The target is a bacterial DUF985 domain-containing protein.

Target sequence: MNTDARRWIERLQLAPHPEGGYYREIYHSPRYLCDPATIAAYGGARRSATSIYFLLPQGDVSRLHRLRSDELWYFHYGRPLIVHLFHADGRYEARELGLPDAPGREPQVLVPAGTIFGAELIPGEGAAFALVGCMVTPGFDFQDFELVSREEVAPRFPDQKDVIARLT

Starting minibinder: NNYVIEEETVEKYKKEFYEKYPELAEKLGEEKVERLVLRYLALAQMGLQTDEEEDEYFNTKEAKDQIKLIRKIKNGEFDDIDDFLQ

Here is the predicted structure of the unmutated complex.
Amino acid sequence: MNTDARRWIERLQLAPHPEGGYYREIYHSPRYLCDPATIAAYGGARRSATSIYFLLPQGDVSRLHRLRSDELWYFHYGRPLIVHLFHADGRYEARELGLPDAPGREPQVLVPAGTIFGAELIPGEGAAFALVGCMVTPGFDFQDFELVSREEVAPRFPDQKDVIARLT
Amino acid sequence: NNYVIEEETVEKYKKEFYEKYPELAEKLGEEKVERLVLRYLALAQMGLQTDEEEDEYFNTKEAKDQIKLIRKIKNGEFDDIDDFLQ
């Protein structure tokens, strides 16, 4: 692992994430949502929001997964990323996350609830990692987290076999 | 009745649960006690209109088992608790 990436992981006290990369929760709401719609959708109450640091070093990926909540990715530092969205309606979309120094690159990306997604660093120059913020609302709970296998996603997205292979 | 539960309330009820039912709390573990407390508090705030609505919102095996456990605890019926620890 790159020396600068390791130094940031240590300084920010990040731990490995099941999707890949490294994270630490920096905020969770002290309020739980317990309205009937939330209970029905999640099978229980959920915090209103959570937020983490997420660091993706070169050579690692955010593997394909999905949540029951919306997730916003906020670029903080490093190499730009591609967030790959596999929408429930069958549409594939690639979003560039980074400083707005190239066409189509934005410092914030929304991943809608239920969307299969993953991420990787854009190949090329720059830092050997990216640091982002990830905010989830209603808040993150591992009960809602699901890694998605190649066997599940590949038949639904036949034109994205190479992307799927890299992120599974 | 704003459908929000404060963390301080959850922690209060968890503490009271451990004080009143220490052996049950140990068997369940902290995570299940928290889920049970959250479900109890949510039930107290929800005003469901029909049995069908209740089944729609509490539609997992875990949720139904926890509701049964909550009812047994409220009625002082602890003998069947081992059925819910599976």

Every structure and every effect on binding described here is predicted by computation, not measured.

## Candidate 1: Leu38Asp

We begin in the binder's third helix, where Leu38 rests against the target's Tyr32, and mutate it to aspartate. Predicted affinity falls steeply, so the starting design remains the current lead.

The model can no longer place the binder on the target with any certainty. A likely reason is that leucine gives the aromatic ring a nonpolar partner, whereas aspartate brings a charge that is costly to shield from water.

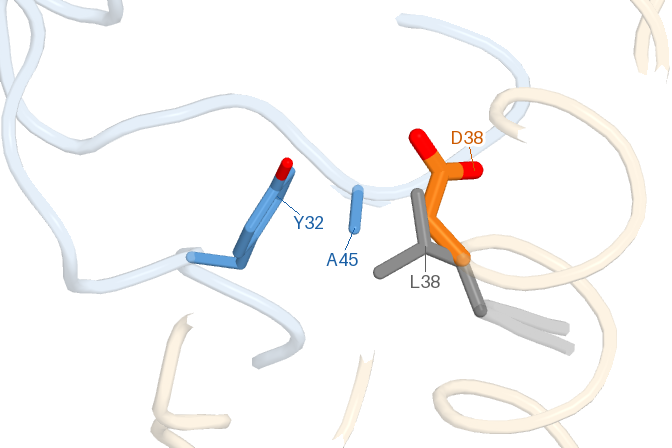
The binder's Leu38Asp mutation, with the old side chain in gray, the new one in orange, and the target's Tyr32 and Ala45 in blue. The close-ups each come from a single predicted structure, whose polar contacts are dashed; the text follows the consensus of the predictions, so the two can differ.

## Candidate 2: Tyr3Leu

Near the binder's N-terminus, the loop residue Tyr3 lies against the target's Cys34, Asp35 and Pro36, and makes a backbone hydrogen bond with Cys34. With leucine in its place, the design is less likely to bind, by the model, and the mutation is dropped.

Leucine keeps that hydrogen bond and adds another to the backbone of Asp35, but it packs against Asp35 alone. The extra bond apparently cannot make up for the surface that the ring covers.

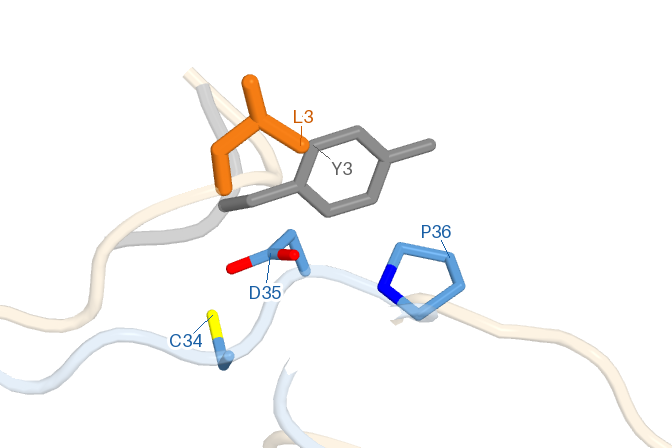
Tyr3Leu beside the target's Cys34, Asp35 and Pro36.

## Candidate 3: Tyr3Met

The same tyrosine, spanning the target from Cys34 to Pro36, now becomes methionine. The result is a predicted loss, and the current lead stands.

The backbone bond to Cys34 survives, while packing again shrinks to Asp35. Methionine is long and flexible, but it seems a poor substitute for a broad, flat ring.

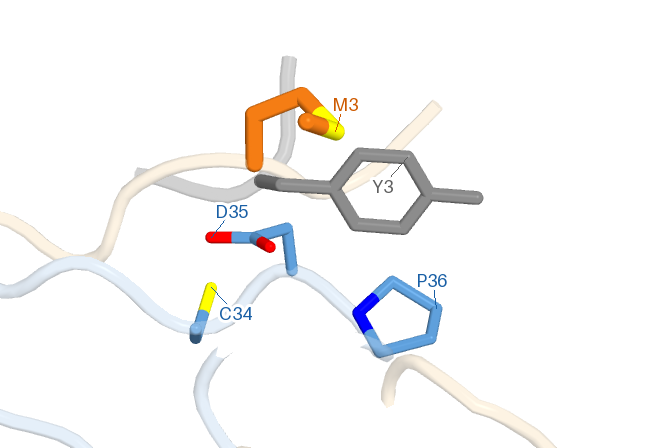
Tyr3Met with the target's Cys34, Asp35 and Pro36.

## Candidate 4: Glu7Gln

Glu7, in the binder's first helix, forms a salt bridge with the target's Arg47 and meets its Pro30 through both packing and a backbone hydrogen bond. Mutating it to glutamine leaves predicted affinity about where it is, so the current lead keeps glutamate.

Glutamine preserves the Pro30 contacts and hydrogen-bonds to Arg47, which also gains a salt bridge with the binder's Glu34. Meanwhile, the binder's Arg35 trades its contact with the target's Gln143 for a salt bridge to Asp141. A neutral polar group appears sufficient at position 7, perhaps helped by these rearrangements.

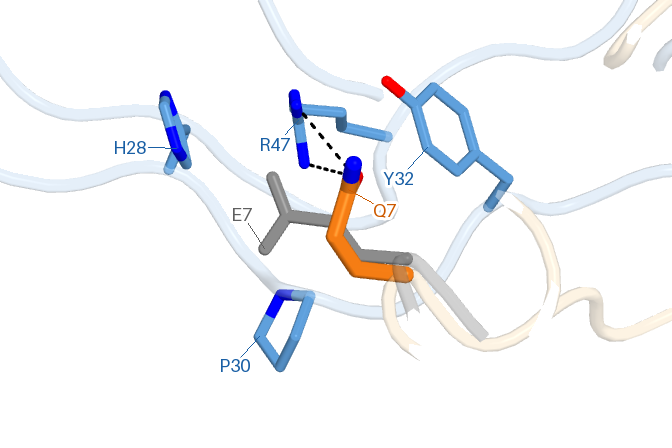
Glu7Gln among the target's His28, Pro30, Tyr32 and Arg47.

## Candidate 5: Val4Ile

On the binder's strand, Val4 leans on the target's Arg31, and this mutation lengthens it to isoleucine. Predicted affinity rises, and the candidate becomes the current lead.

Ile4 has the same partner, and elsewhere the binder's Gln45 comes to rest on the target's Cys34. Isoleucine retains the beta branching that suits a strand, and its extra carbon may fit better along the nonpolar stem of the arginine.

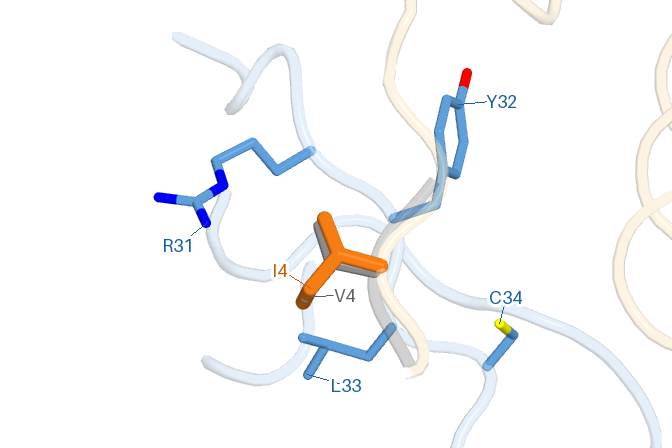
Val4Ile alongside the target's Arg31, Tyr32, Leu33 and Cys34.

## Candidate 6: Glu62Ser

With Ile4 carried forward, we turn to the binder's fifth helix, where Glu62 just grazes the target's Gln143. When it becomes serine, predicted affinity decreases, and the mutation is set aside.

Serine makes similarly faint contact, and the binder's Met46 loses touch with the target's Ile39. Serine's weak preference for helices could play a part, but the contacts at position 62 do not explain the loss.

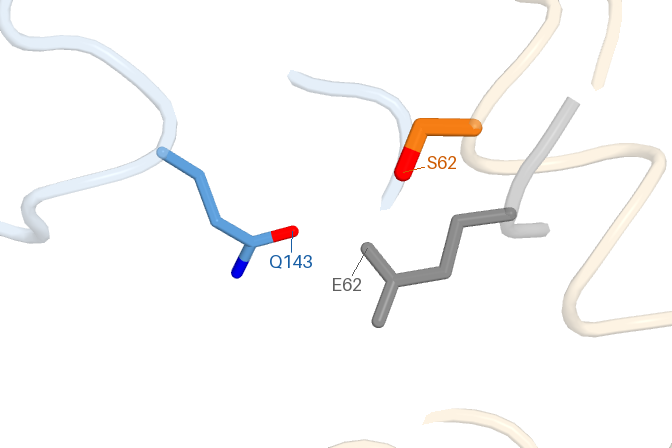
Glu62Ser near the target's Gln143.

## Candidate 7: Glu7Leu

Here leucine replaces the binder's Glu7, the partner of the target's Pro30 and Arg47. By the model, this candidate is far less likely to bind, and the current lead is unchanged.

No reliable bound arrangement emerges, so we have no new contacts to inspect. Since glutamine is tolerated here, the likely problem is that leucine's side chain can offer Arg47 neither a charge nor a hydrogen bond.

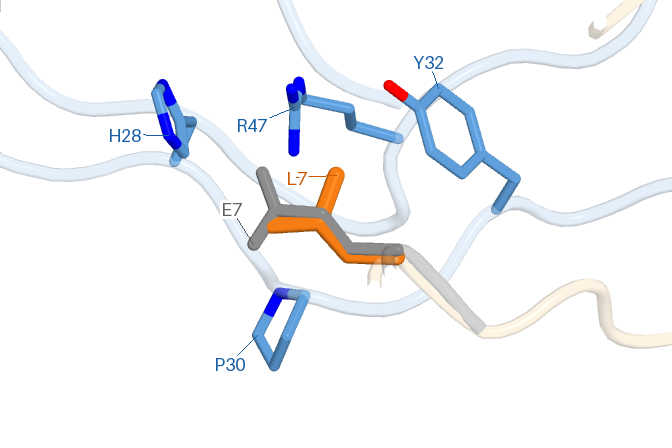
Glu7Leu with the target's His28, Pro30, Tyr32 and Arg47.

## Candidate 8: Arg35Asn

Arg35 extends from the binder's third helix to lie against the target's Gln143. Shortening it to asparagine brings a predicted loss, so arginine stays.

Asparagine hydrogen-bonds to Gln143 in place of the packing, and the binder's Gln45 slips off the target's Cys34. Arginine's long side chain may be worth more here than a hydrogen bond that has to compete with water. Asparagine is also generally less at home in a helix.

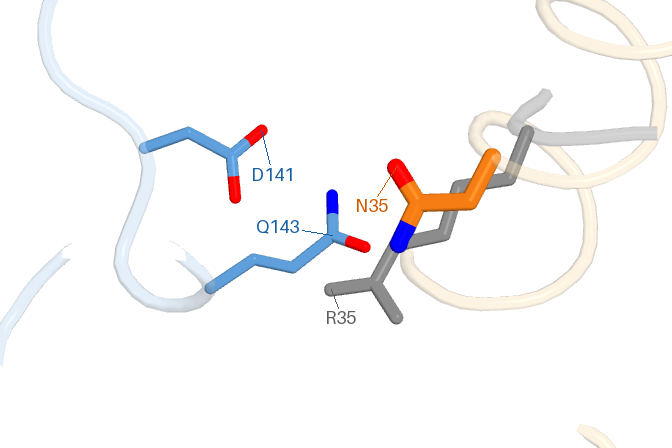
Arg35Asn beside the target's Asp141 and Gln143.

## Candidate 9: Met46Gln

Further along that helix, Met46 sits against the target's Pro36 and Ile39, and we look at glutamine in its place. Predicted affinity is essentially unchanged, and the current lead keeps methionine.

Glutamine only brushes the target's Cys34, and the binder's Tyr3 and Gln45 both stop packing against that cysteine. We might expect these losses to carry a cost, and the contacts do not tell us why none appears.

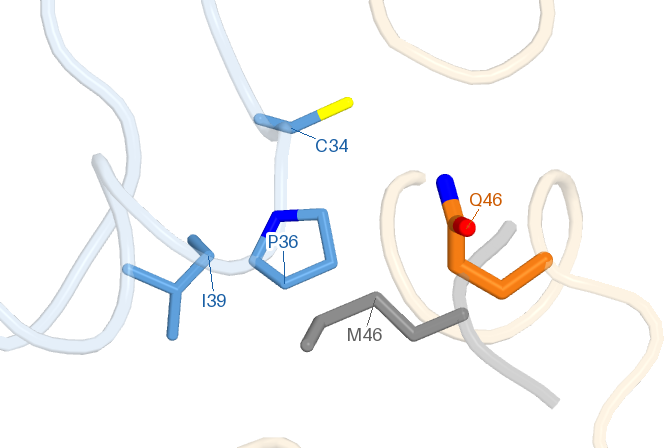
Met46Gln near the target's Cys34, Pro36 and Ile39.

## Candidate 10: Ile5Asp

Back on the binder's strand, Ile5 pairs its backbone with the target's Tyr32 and sets its side chain against Cys34. The mutation to aspartate produces a large predicted loss and is not kept.

The backbone hydrogen bond holds, but the Cys34 packing disappears. The binder's Arg35, Gln45 and Met46 also lose their contacts with the target's Gln143, Cys34 and Ile39, respectively, although the binder's Glu34 gains a hydrogen bond to Tyr32. A short, charged residue probably suits neither the strand nor the nonpolar cysteine surface.

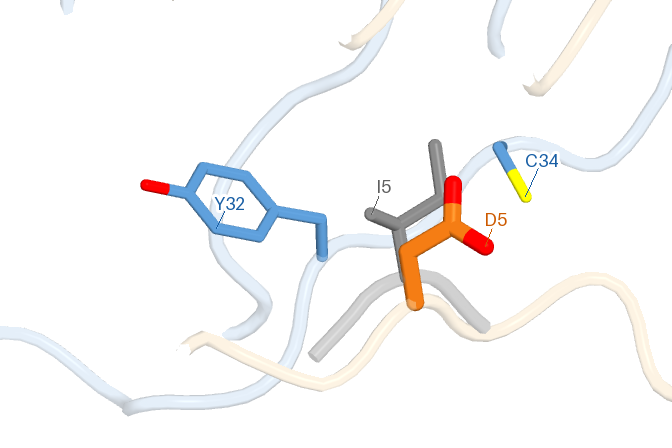
Ile5Asp with the target's Tyr32 and Cys34.

## Candidate 11: Asn59Asp

Asn59 lies in a binder loop and has no lasting contact with the target in the current lead. With aspartate there, predicted affinity holds roughly steady, and the mutation is not adopted.

Aspartate finds no regular partner either. The two side chains are close in shape, and the added charge presumably stays in water.

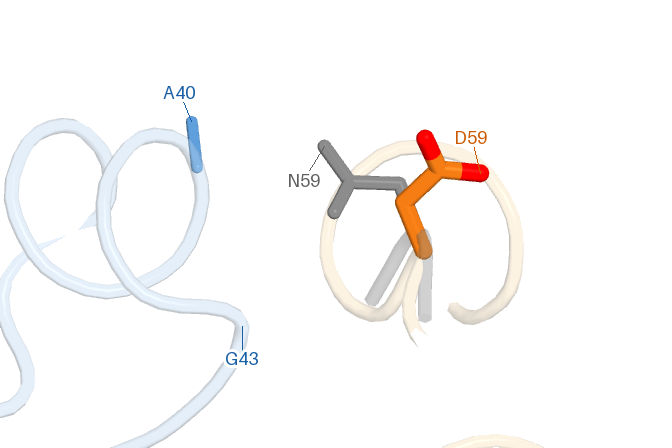
Asn59Asp near the target's Ala40 and Gly43.

## Candidate 12: Glu62Asn

We return to the binder's Glu62, at the fringe of the target's Gln143, this time with asparagine. The model finds the candidate about as likely to bind as the current lead, which stays in place.

Asn62 makes no persistent contact. The binder's Tyr57 gains a hydrogen bond to the backbone of the target's Cys34, while the binder's Tyr3 and Gln45 lose their packing there. The binder's Met46 also leaves the target's Ile39, just as it does with serine at position 62, so that change alone is unlikely to explain serine's predicted loss.

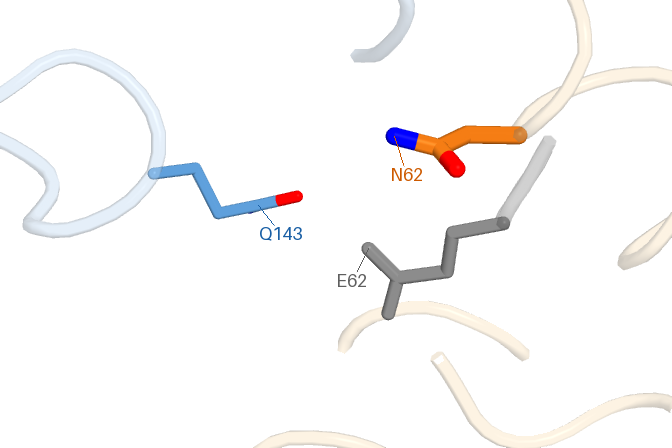
Glu62Asn beside the target's Gln143.

## Candidate 13: Ile5Phe

Now phenylalanine replaces the binder's Ile5, which bonds to the backbone of the target's Tyr32 and touches Cys34. Predicted affinity decreases sharply, so isoleucine remains.

Phenylalanine keeps both interactions. The binder's Glu6 gains contact with the target's Arg31, and the binder's Glu34 hydrogen-bonds to Tyr32, while its Gln45 leaves Cys34. These shifts do not readily explain so large a loss. Taken with the aspartate result, it suggests that this site needs isoleucine's compact, branched shape as well as its nonpolar character.

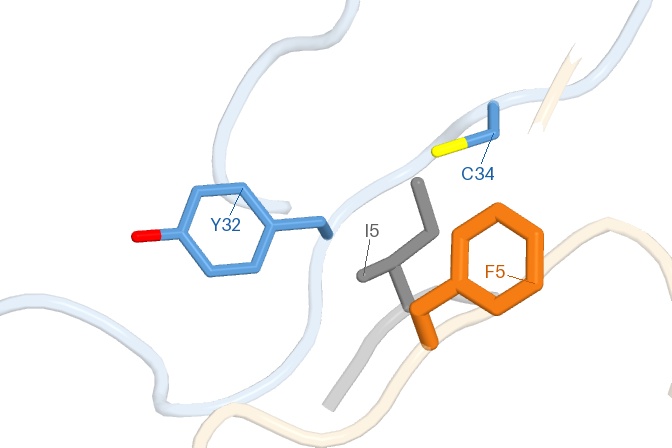
Ile5Phe alongside the target's Tyr32 and Cys34.

## Candidate 14: Tyr3Leu

Tyr3Leu comes up again, now with Ile4 next door, removing the binder's ring from the target's Cys34, Asp35 and Pro36. This time the predicted loss is large, and the current lead keeps its tyrosine.

Leucine again holds the backbone bond to Cys34 and packs only against Asp35, but the additional backbone bond to Asp35 is absent. That may contribute to the steeper fall, although the comparison is also with a different lead.

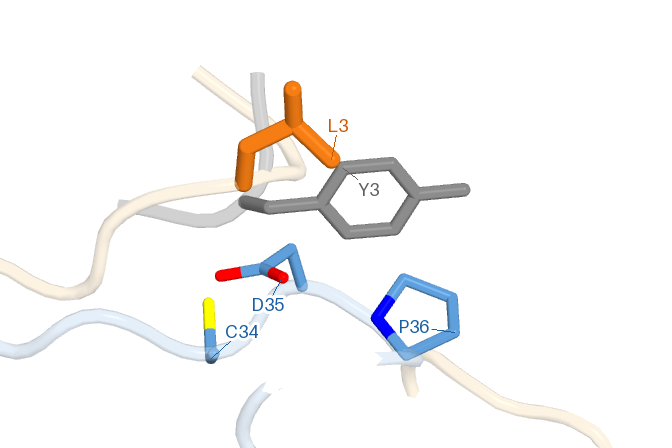
Tyr3Leu with the target's Cys34, Asp35 and Pro36.

## Candidate 15: Phe78Glu

Phe78, in the binder's sixth helix, has no consistent contact with the target, and here it becomes glutamate. Predicted affinity increases, making this candidate, with both Ile4 and Glu78, the current lead.

Glutamate does not engage the target either, so direct contacts cannot account for the gain. One possibility is that a charged, helix-friendly residue suits this part of the binder's own structure better than an aromatic one.

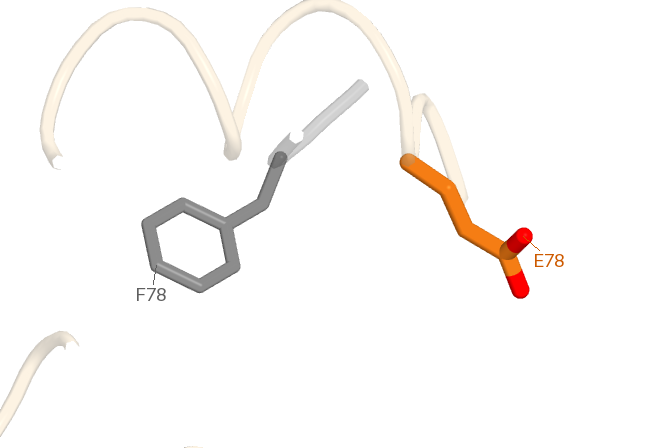
Phe78Glu, with no target residue near enough to be drawn.

## Candidate 16: Tyr3Val

Valine takes the place of the binder's Tyr3, over the target's Cys34, Asp35 and Pro36. The design becomes much less likely to bind, by the model, and the mutation is discarded.

Valine retains the backbone bond to Cys34 but packs against just Asp35. Elsewhere, the binder's Glu34 gains a hydrogen bond to the target's Tyr32, and the binder's Gln45 loses Cys34. Leucine, methionine and valine all miss Pro36, which suggests that the familiar pairing of an aromatic ring with proline matters here.

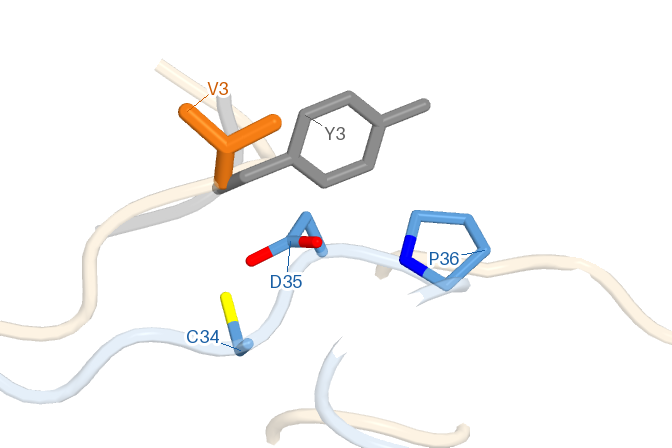
Tyr3Val beside the target's Cys34, Asp35 and Pro36.

## The final design and what this target wants

The best design overall carries Val4Ile and Phe78Glu. Together they give a large predicted gain over the start, and the model is confident about the interface.

Final sequence: NNYIIEEETVEKYKKEFYEKYPELAEKLGEEKVERLVLRYLALAQMGLQTDEEEDEYFNTKEAKDQIKLIRKIKNGEEDDIDDFLQ

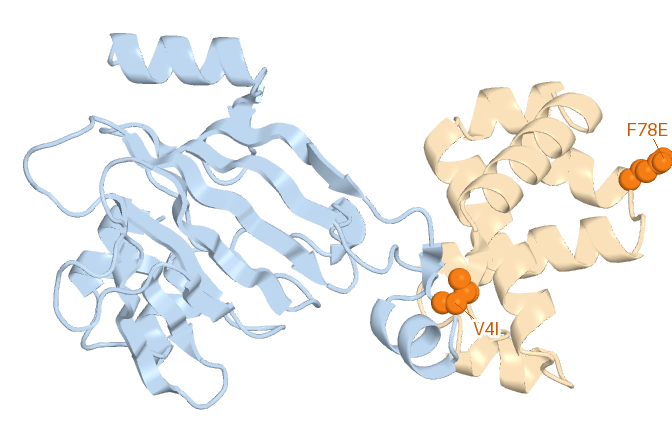
The final complex, with the target in pale blue, the binder in pale orange, and the mutated side chains Ile4 and Glu78 as orange spheres.

The predictions favor a binder whose N-terminal segment makes backbone hydrogen bonds with the target's Pro30, Tyr32 and Cys34, supported by well-fitting side chains. On the binder, that means tyrosine at position 3, reaching the target's Pro36, and isoleucine at positions 4 and 5, against the target's Arg31 and Cys34. Position 7 calls for a polar partner for the target's Arg47, either glutamate or glutamine.

In the binder's third helix, they favor nonpolar Leu38 against the target's Tyr32 and the long Arg35 against its Gln143, though each preference rests on a single substitution. The binder's Val10, Arg39, Gln45, Tyr57 and Phe58 also contact the target but remain untested. Position 46 tolerates glutamine and position 59 tolerates aspartate, although Asn59 does bond to the backbone of the target's Ala40 in the final model. Away from the interface, glutamate is preferred to phenylalanine at position 78.

What to avoid, by the model, is leucine, methionine or valine at position 3, a charge or a bulky ring at 5, a nonpolar side chain at 7, asparagine at 35, aspartate at 38 and serine at 62.